The target is the bacterial transcription termination/antitermination protein NusG.

Target sequence: MKKWYVIQVFAGYEGIIKADIEKSIEEKGLQEYFGDILIPSAKVKQFFDTSDPLKDQQLFPGYMLVEMEAVPEANRLVSSTPRVLKLLNAPLSKKEVERIAAQMRGDVLVSGESHRFELGKEVEIKEGPFAGFMGIIEHIDEESEKLTIMVSIFGRMTPVELNFEQVKQ

Starting binder: SPSVPELVAEFARLFNRGDMERAIEVLYEMRRVFGAEPPSPENRAEFRRLYGRWLAMARRELRRR

Computed backbone of the complex, before any changes:
């Protein structure tokens, strides 16, 4: 019985990975174990920038959905595909899949703007012991969602490590 | 022995990690190191204000846990 599984992949490679998996399924004759492969996306309206019309947005960069039976051959095919990081063991529930499918059909979603931090940018710290300080972004760790911000404290430039949510964008 | 900037960075890491006992210990060390080398009046006033704020914040978080 086929179920929907989440795979974690290198962000930005989802289309290439989908094509690679589809090609491998055909080459190995494993079509009976696979269904659809989906890259979750939705059209969203940006409430904070009315000059930027509706765009296709990936809901979960670096994640894809695969309809498959969890047999060893199918698991190995997916896991061995280049740039696939992990096949998550727990399948999605039917209701979760239906929610994602509804979002992918182009229903308008309310979304905050996704902002990227930039090295050398001056930012204000909004939370924690350093709330209200201004500092310069020196390092960005996207994987752990941490920033190193240089602030002037006691007359000295001091690197402080903060989470993304502690800083105004 | 760590400098004041190093102790501030360590306090930030401990506070964000939720280790308030150690964060408070770092504040006590920071006060000792800061006081060993008398700063300008402006830096002393800033330290008194921020030290008091940081200590109160860390103690409040410790009581919540």
């Amino acid at each position: 019985m086929k179920k929907w599984y989440v795979i974690q992949v290198f962000a930005g490679y989802e289309g290439i990975i989908k094509a690679d998996i589809e090609k491998s399924i055909e080459e190995k004759g494993l079509q009976e174990y696979f269904g659809d492969i989906l890259i979750p996306s939705a059209k969203v309206k940006q409430f904070f920038d009315t000059s930027d019309p509706l765009k296709d947005q990936q809901l979960f960069p670096g994640y894809m959905l695969v309809e498959m039976e969890a047999v060893p051959e199918a698991n190995r095919l997916v896991s061995s595909t280049p740039r696939v990081l992990k096949l998550l063991n727990a399948p999605l529930s039917k209701k979760e899949v239906e929610r994602i499918a509804a979002q992918m059909r182009g229903d308008v979603l309310v979304s905050g703007e996704s902002h990227r931090f930039e090295l050398g940018k001056e930012v204000e710290i909004k939370e924690g012991p350093f709330a209200g300080f201004m500092g310069i972004i020196e390092h960005i760790d996207e994987e752990s969602e941490k920033l190193t911000i240089m602030v002037s404290i006691f007359g000295r430039m001091t690197p402080v490590e903060l989470n993304f949510e502690q800083v105004k964008q | 022995s760590p400098s004041v900037p190093e102790l501030v960075a360590e306090f930030a890491r401990l506070f964000n990690r939720g280790d308030m006992e150690r964060a408070i210990e770092v504040l006590y060390e920071m006060r000792r190191v800061f006081g060993a080398e008398p700063p300008s009046p402006e830096n002393r006033a800033e330290f008194r204000r921020l030290y008091g704020r940081w200590l109160a914040m860390a103690r409040r978080e410790l009581r919540r846990r």

All structures and outcomes here are predictions from a structural model, plausible but never measured.

## Mutant 1: P5->E + F11->K

In the binder's first helix, P5 rests against target R156 and F11 against target P129. Might P5->E + F11->K make this a weaker binder?

Prediction: Yes, far weaker, so the starting design remains the parent. The model cannot place the mutant with confidence. Trading two nonpolar contacts for charged side chains may be the cause, though neither mutation is tested alone.

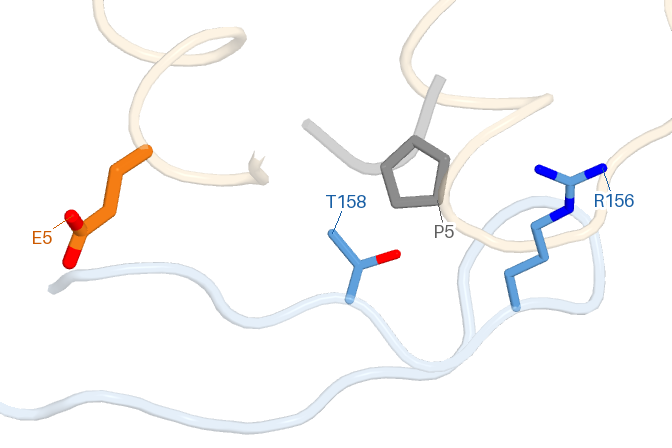
P5->E, overlaid on the parent's pose near target R156 and T158, with the old side chain gray, the new one orange and target residues blue. The close-ups each come from a single predicted structure, whose polar contacts are dashed; some don't hold up in repeat predictions, and the text doesn't count them.

## Mutant 2: A9->S

Binder A9, in helix 1, only grazes target T158 and P159. In what direction, if any, would A9->S move binding?

Prediction: Upward, and this mutant becomes the parent. S9 hydrogen-bonds to the backbone of target P159. Serine probably suits the spot because it adds a hydroxyl beside a target strand with very little extra bulk.

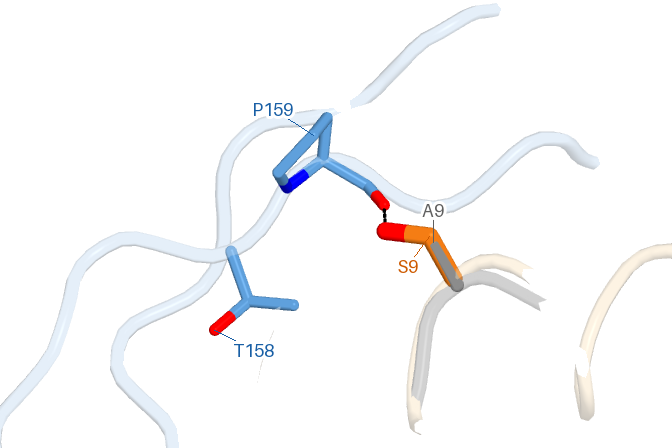
A9->S with target T158 and P159.

## Mutant 3: E37->F + E46->T

Binder E37, in helix 2, has no lasting target contact. E46, in helix 3, packs against target F154 and hydrogen-bonds to its backbone. Would ordering E37->F + E46->T give a better binder?

Prediction: No, a worse one, and the parent stays. F37 finds no partner either. T46 still touches target F154 but lacks the hydrogen bond, and binder W54 loses contact with F154. Threonine may be too short to reach the backbone, although F37 could also contribute.

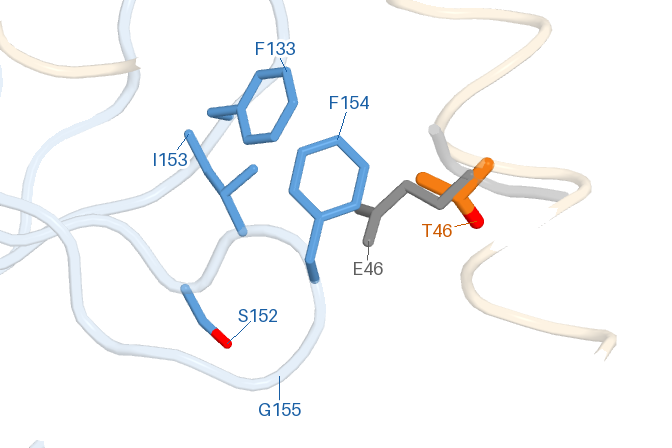
E46->T with target F133 and S152 through G155.

## Mutant 4: R13->Q + N16->Y

In binder helix 1, R13 brushes target E161, while N16 hydrogen-bonds to the E161 backbone and to target Q166. Does R13->Q + N16->Y weaken binding?

Prediction: Yes, greatly, so the parent is kept. Q13 remains peripheral. Y16 bonds to the backbone of target E127 and lies against G128, P129, L162 and Q166, while binder F34 leaves target F154. The ring's new contacts apparently cannot replace asparagine's hydrogen bonds.

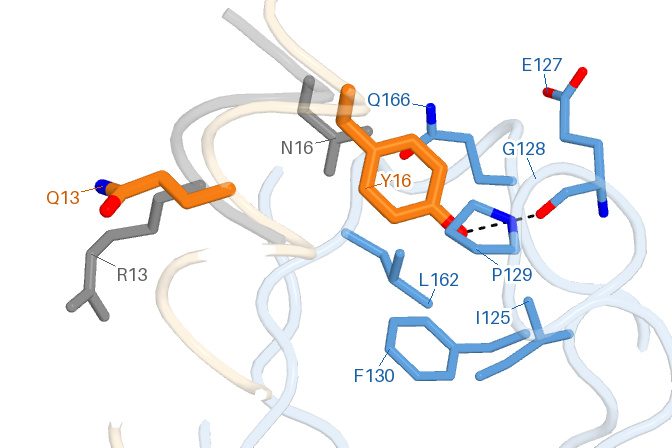
R13->Q + N16->Y with target I125, E127 through F130, L162 and Q166.

## Mutant 5: F11->Y + F47->Y

Binder F11 (helix 1) packs against target P129, and F47 (helix 3) against target F154. Which way, if at all, would F11->Y + F47->Y shift binding?

Prediction: Downward, and neither mutation is kept. Both tyrosines retain the old partners, so the contacts do not explain the drop. One possibility is that an added hydroxyl sits poorly in nonpolar surroundings.

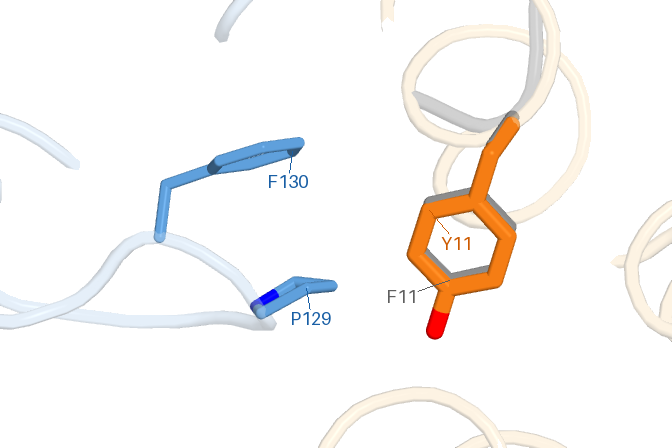
F11->Y with target P129 and F130.

## Mutant 6: F15->Y + G35->F

Binder F15, in helix 1, lies against target P129, while G35, in helix 2, makes no steady target contact. Would F15->Y + G35->F be a better binder to order?

Prediction: Yes, a better binder, and both mutations pass into the parent. Y15 still meets target P129 and F35 stays off the target, leaving the gain unexplained by contacts. Replacing a flexible glycine might steady the helix, but neither mutation can be credited separately.

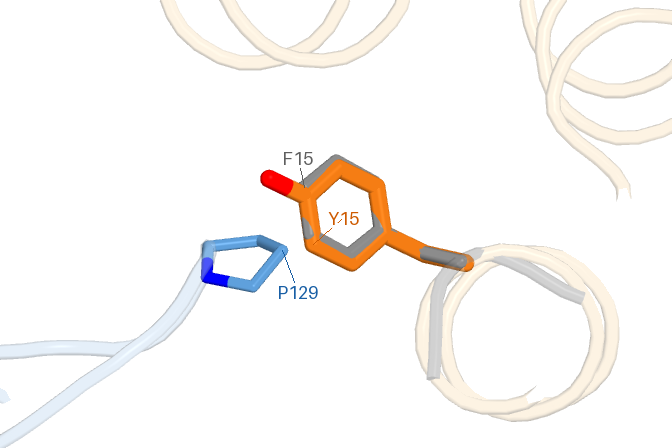
F15->Y with target P129.

## Mutant 7: Y15->L + N16->E

In binder helix 1, Y15 covers target P129, and N16 bonds to target Q166 and the E161 backbone. Could Y15->L + N16->E leave the binder weaker?

Prediction: Yes, much weaker, and the parent stands. L15 still touches target P129, but E16 has no steady partner. Binder F11 loses target P129, and M57 loses both G128 and P129. Charged glutamate cannot donate hydrogen bonds as asparagine does, which may explain the fall, along with the loss of the ring at 15.

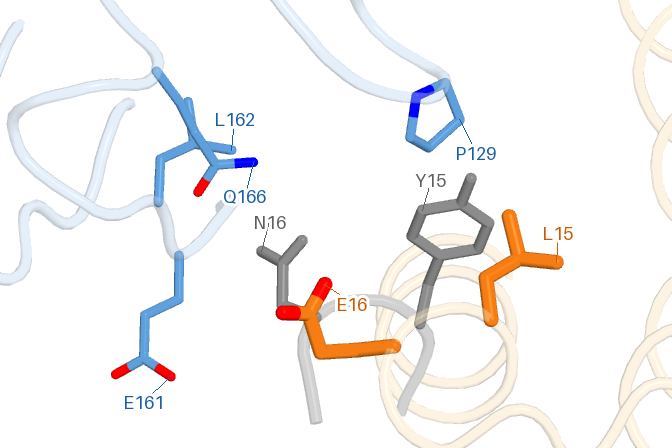
Y15->L + N16->E with target P129, E161, L162 and Q166.

## Mutant 8: P38->R + G52->P

Neither binder P38, in a loop, nor G52, in helix 3, holds a contact with the target. In what direction, if any, would P38->R + G52->P move binding?

Prediction: Upward, making this the new parent. The new residues also stay off the target, but contacts appear elsewhere. Binder E37 forms a salt bridge with target R156, N43 bonds to the target G155 backbone, and F11 reaches target F130. The pair may work indirectly, by adjusting the binder's shape.

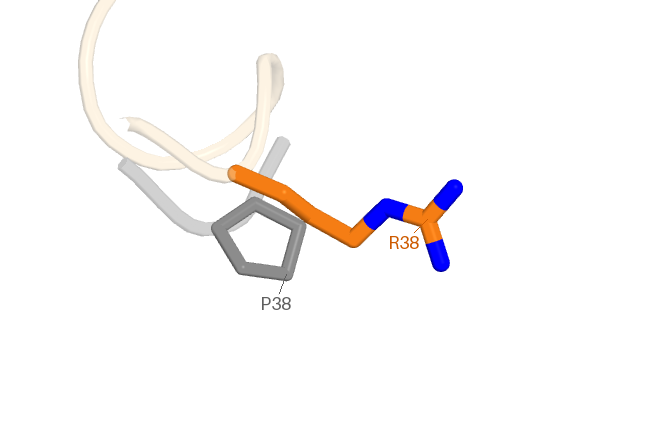
P38->R, with no target residue near enough to draw.

## Mutant 9: A12->I + L50->I

Binder A12 (helix 1) touches target F130, and L50 (helix 3) touches target F133 and F154. Would ordering A12->I + L50->I improve on the parent?

Prediction: No, it gives a roughly equivalent binder, and the parent stays. I12 adds target P129 and V160, while binder I50, E46 and W54 all gain target I153. However, binder V4 loses target F154 and F11 loses target F130. The extra packing seems to be offset by these losses.

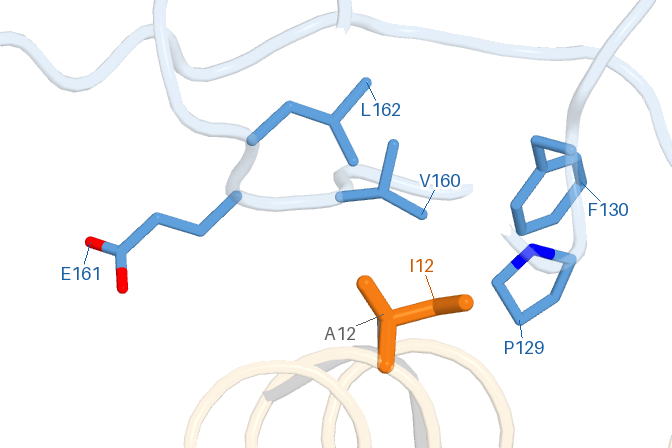
A12->I with target P129, F130 and V160 through L162, the parent overlaid on the mutant's pose.

## Mutant 10: S9->L

Binder S9, in helix 1, hydrogen-bonds to the backbone of target P159. Might S9->L make a weaker binder?

Prediction: Yes, far weaker, so serine stays. L9 packs against target T158 and V160 without the hydrogen bond. Binder V8 swaps target T158 for I153, F11 leaves target F130, and N16 loses its bond to the target E161 backbone. Leucine probably both removes a polar link and crowds the helix against the strand.

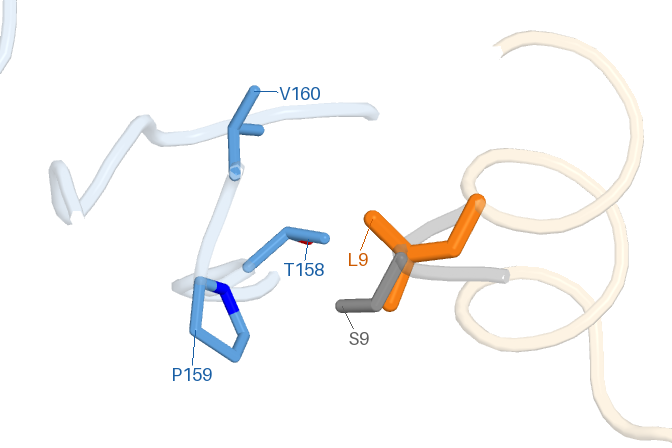
S9->L with target T158, P159 and V160.

## Mutant 11: V8->I

Binder V8, in helix 1, nestles among target F130, F154 and T158. Where, if anywhere, would V8->I take binding?

Prediction: It stays about where it is, and V8 is retained. I8 keeps those partners and adds target I153. This largely nonpolar patch appears to have room for another carbon without rewarding it.

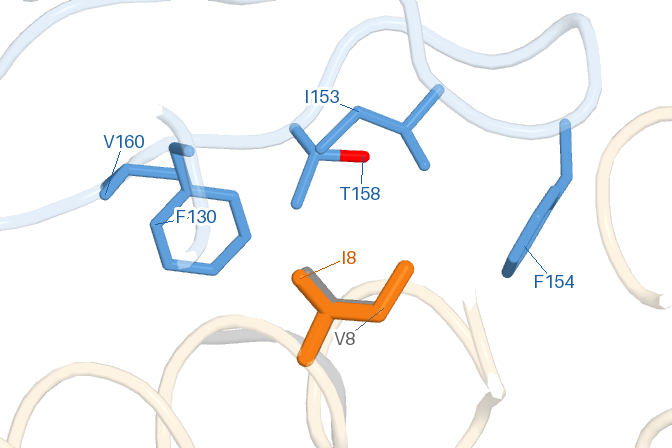
V8->I with target F130, I153, F154, T158 and V160.

## Mutant 12: F34->V + E46->D

Binder F34 (helix 2) and E46 (helix 3) both pack against target F154, and E46 also bonds to its backbone. Would ordering F34->V + E46->D give a better binder?

Prediction: No, a worse one, leaving the parent unchanged. V34 falls out of contact and D46 keeps only the packing, though binder V8 gains target I153. Both replacements are shorter, so lost reach is a likely cause. As with T46, the drop accompanies a missing backbone bond.

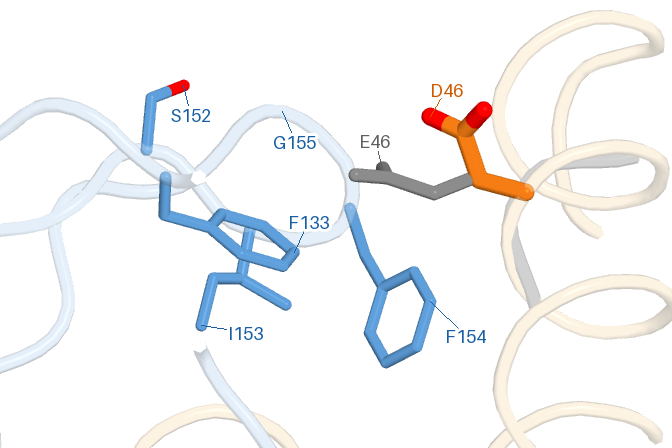
E46->D with target F133 and S152 through G155.

## Mutant 13: A12->L + N16->H

In binder helix 1, A12 meets target F130, and N16 bonds to target Q166 and the E161 backbone. Does A12->L + N16->H weaken binding?

Prediction: Yes, by a wide margin, and both are dropped. L12 spreads over target P129, F130 and V160, and binder F11 loses F130. H16 merely skims target E161, L162 and Q166. Because I12 made the same contacts as L12 in a roughly neutral mutant, histidine is the likelier cause.

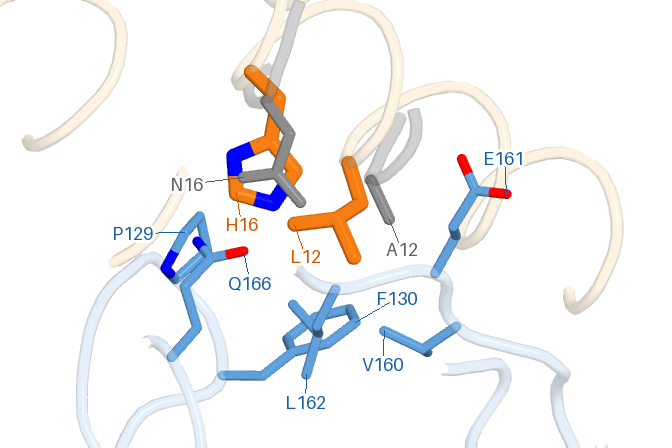
A12->L + N16->H with target P129, F130, V160 through L162 and Q166.

## Mutant 14: N16->H + R53->V

Binder N16 (helix 1) links to target Q166 and the E161 backbone, and R53 (helix 3) bonds to the target P129 backbone. In what direction, if any, would N16->H + R53->V move binding?

Prediction: Sharply downward, so the parent is kept. Here H16 bonds to target N163 and Q166 and packs against N163, but misses the E161 backbone. V53 has no steady contact. Backbone hydrogen bonds vanish at both sites, and the new contacts seem a poor substitute.

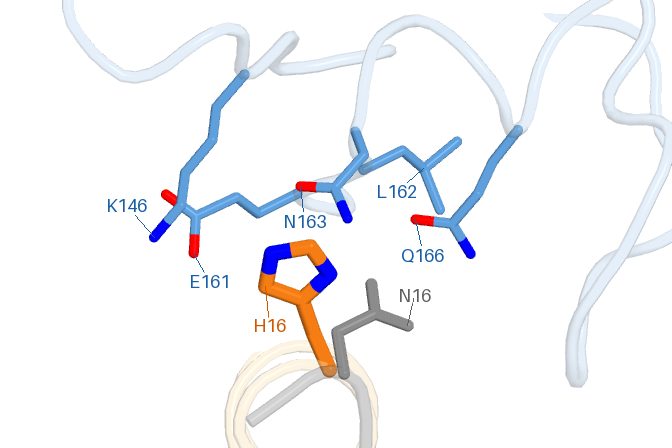
N16->H with target K146, E161 through N163 and Q166.

## Mutant 15: P5->Y + E46->W

Binder P5 (helix 1) sits against target R156 and T158, while E46 (helix 3) packs against target F154 and bonds to its backbone. Would P5->Y + E46->W be a better binder to order?

Prediction: No, a far worse one, and neither mutation is kept. Y5 touches target F154 and R156 and bonds to the F154 backbone, while W46 only packs against F154. Binder V8 trades target F154 for I153, F11 loses target F130, and E37's salt bridge to target R156 breaks. The bulky rings may overcrowd this region.

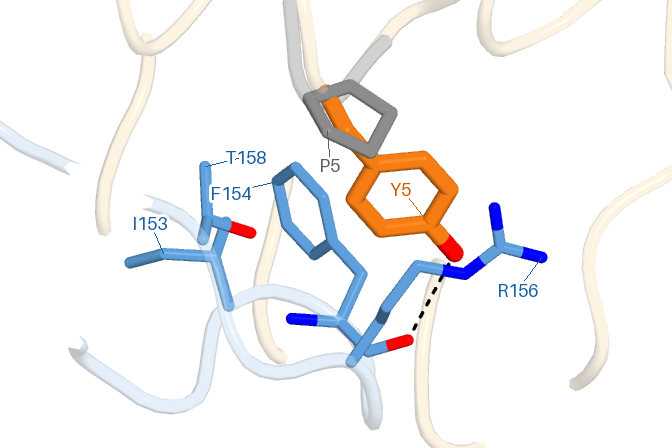
P5->Y with target I153, F154, R156 and T158.

## Mutant 16: E46->Q

Binder E46, in helix 3, lies against target F154 and hydrogen-bonds to its backbone. Might E46->Q make the binder weaker?

Prediction: Not weaker, just about equivalent, and E46 stays. Q46 preserves both interactions. Considering that T46, D46 and W46 all lost the bond, length and hydrogen bonding probably matter more here than charge.

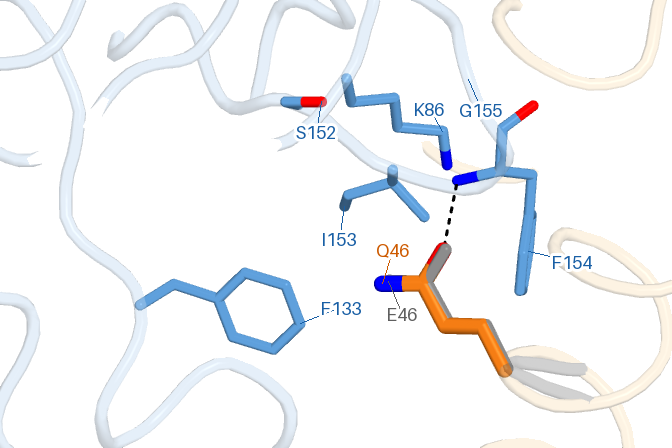
E46->Q with target K86, F133 and S152 through G155, the parent overlaid on the mutant's pose.

## Mutant 17: L50->I

Binder L50, in helix 3, packs against target F133 and F154. Which way, if at all, would L50->I shift binding?

Prediction: Neither way to speak of, so L50 is retained. I50 meets the same rings, although binder V4 slips off target F154. Either branched hydrophobic side chain seems to suit this aromatic surface.

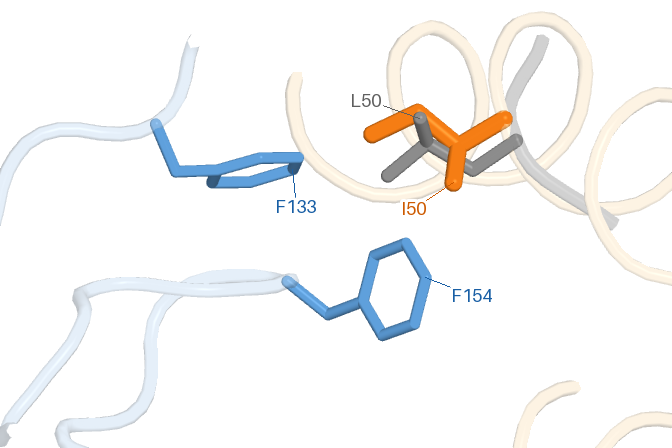
L50->I with target F133 and F154.

## Mutant 18: N16->H + F34->L

Binder N16 (helix 1) bonds to target Q166 and the E161 backbone, and F34 (helix 2) rests on target F154. Would ordering N16->H + F34->L give a better binder?

Prediction: No, a much worse one, and the parent stands. H16 only grazes target N163 and Q166, and L34 scarcely reaches target F154. Binder V8 gains target I153, but F11 loses target F130. Every H16 mutant falls steeply whatever its second mutation, which points to the loss of asparagine.

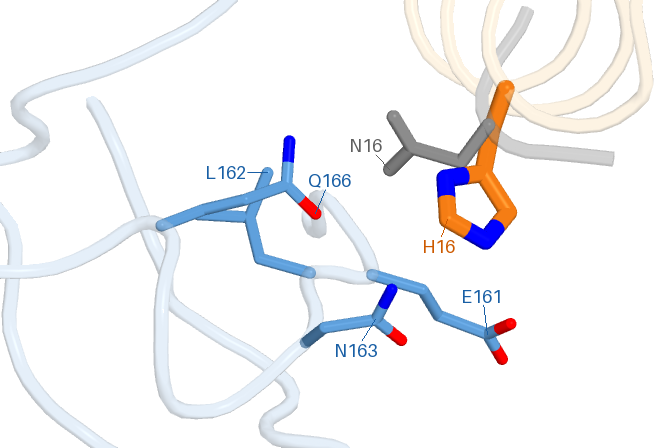
N16->H with target E161 through N163 and Q166.

## The best design

Mutant 8 is the best overall, carrying A9->S + F15->Y + G35->F + P38->R + G52->P. It is predicted to bind far better than the starting design, with a confidently modelled interface.

Final binder: SPSVPELVSEFARLYNRGDMERAIEVLYEMRRVFFAERPSPENRAEFRRLYPRWLAMARRELRRR

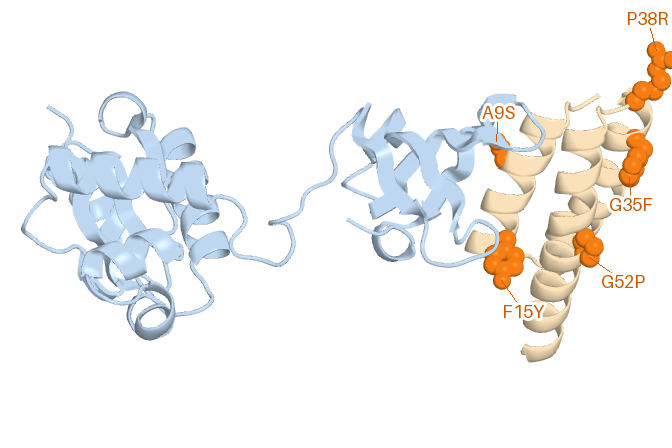
The final complex, with the target pale blue, the binder pale orange and side chains that differ from the start as orange spheres.

## What this target wants

The predictions favor nonpolar cover over two target loops. Binder F11, A12, Y15, W54 and M57 cover the loop containing target P129 and F130, while binder V4, V8, F34, F47, L50 and W54 surround target F154. Isoleucine is tolerated at binder positions 8, 12 and 50 without a predicted gain. Mutants that shrink F34, or put tyrosine at both 11 and 47, fare worse.

They also favor polar side chains sized to reach the target's backbone. Binder position 9 does best with serine, which bonds to target P159, and poorly with leucine. Position 16 appears to need asparagine for target E161 and Q166: mutants with tyrosine, glutamate or histidine there all fall steeply, though each carries a second mutation. Position 46 suits glutamate or glutamine for target F154. Binder N43, R53 and W54 supply further backbone bonds, and E37 pairs with target R156.

Finally, the predictions favor keeping P5 and the paired mutations that brought in Y15 with F35 and R38 with P52, even though only Y15 of those four touches the target. They argue against bulky rings at 5 and 46 together, against charges at 5 and 11 together, and above all against trading a well-placed hydrogen bond for extra packing.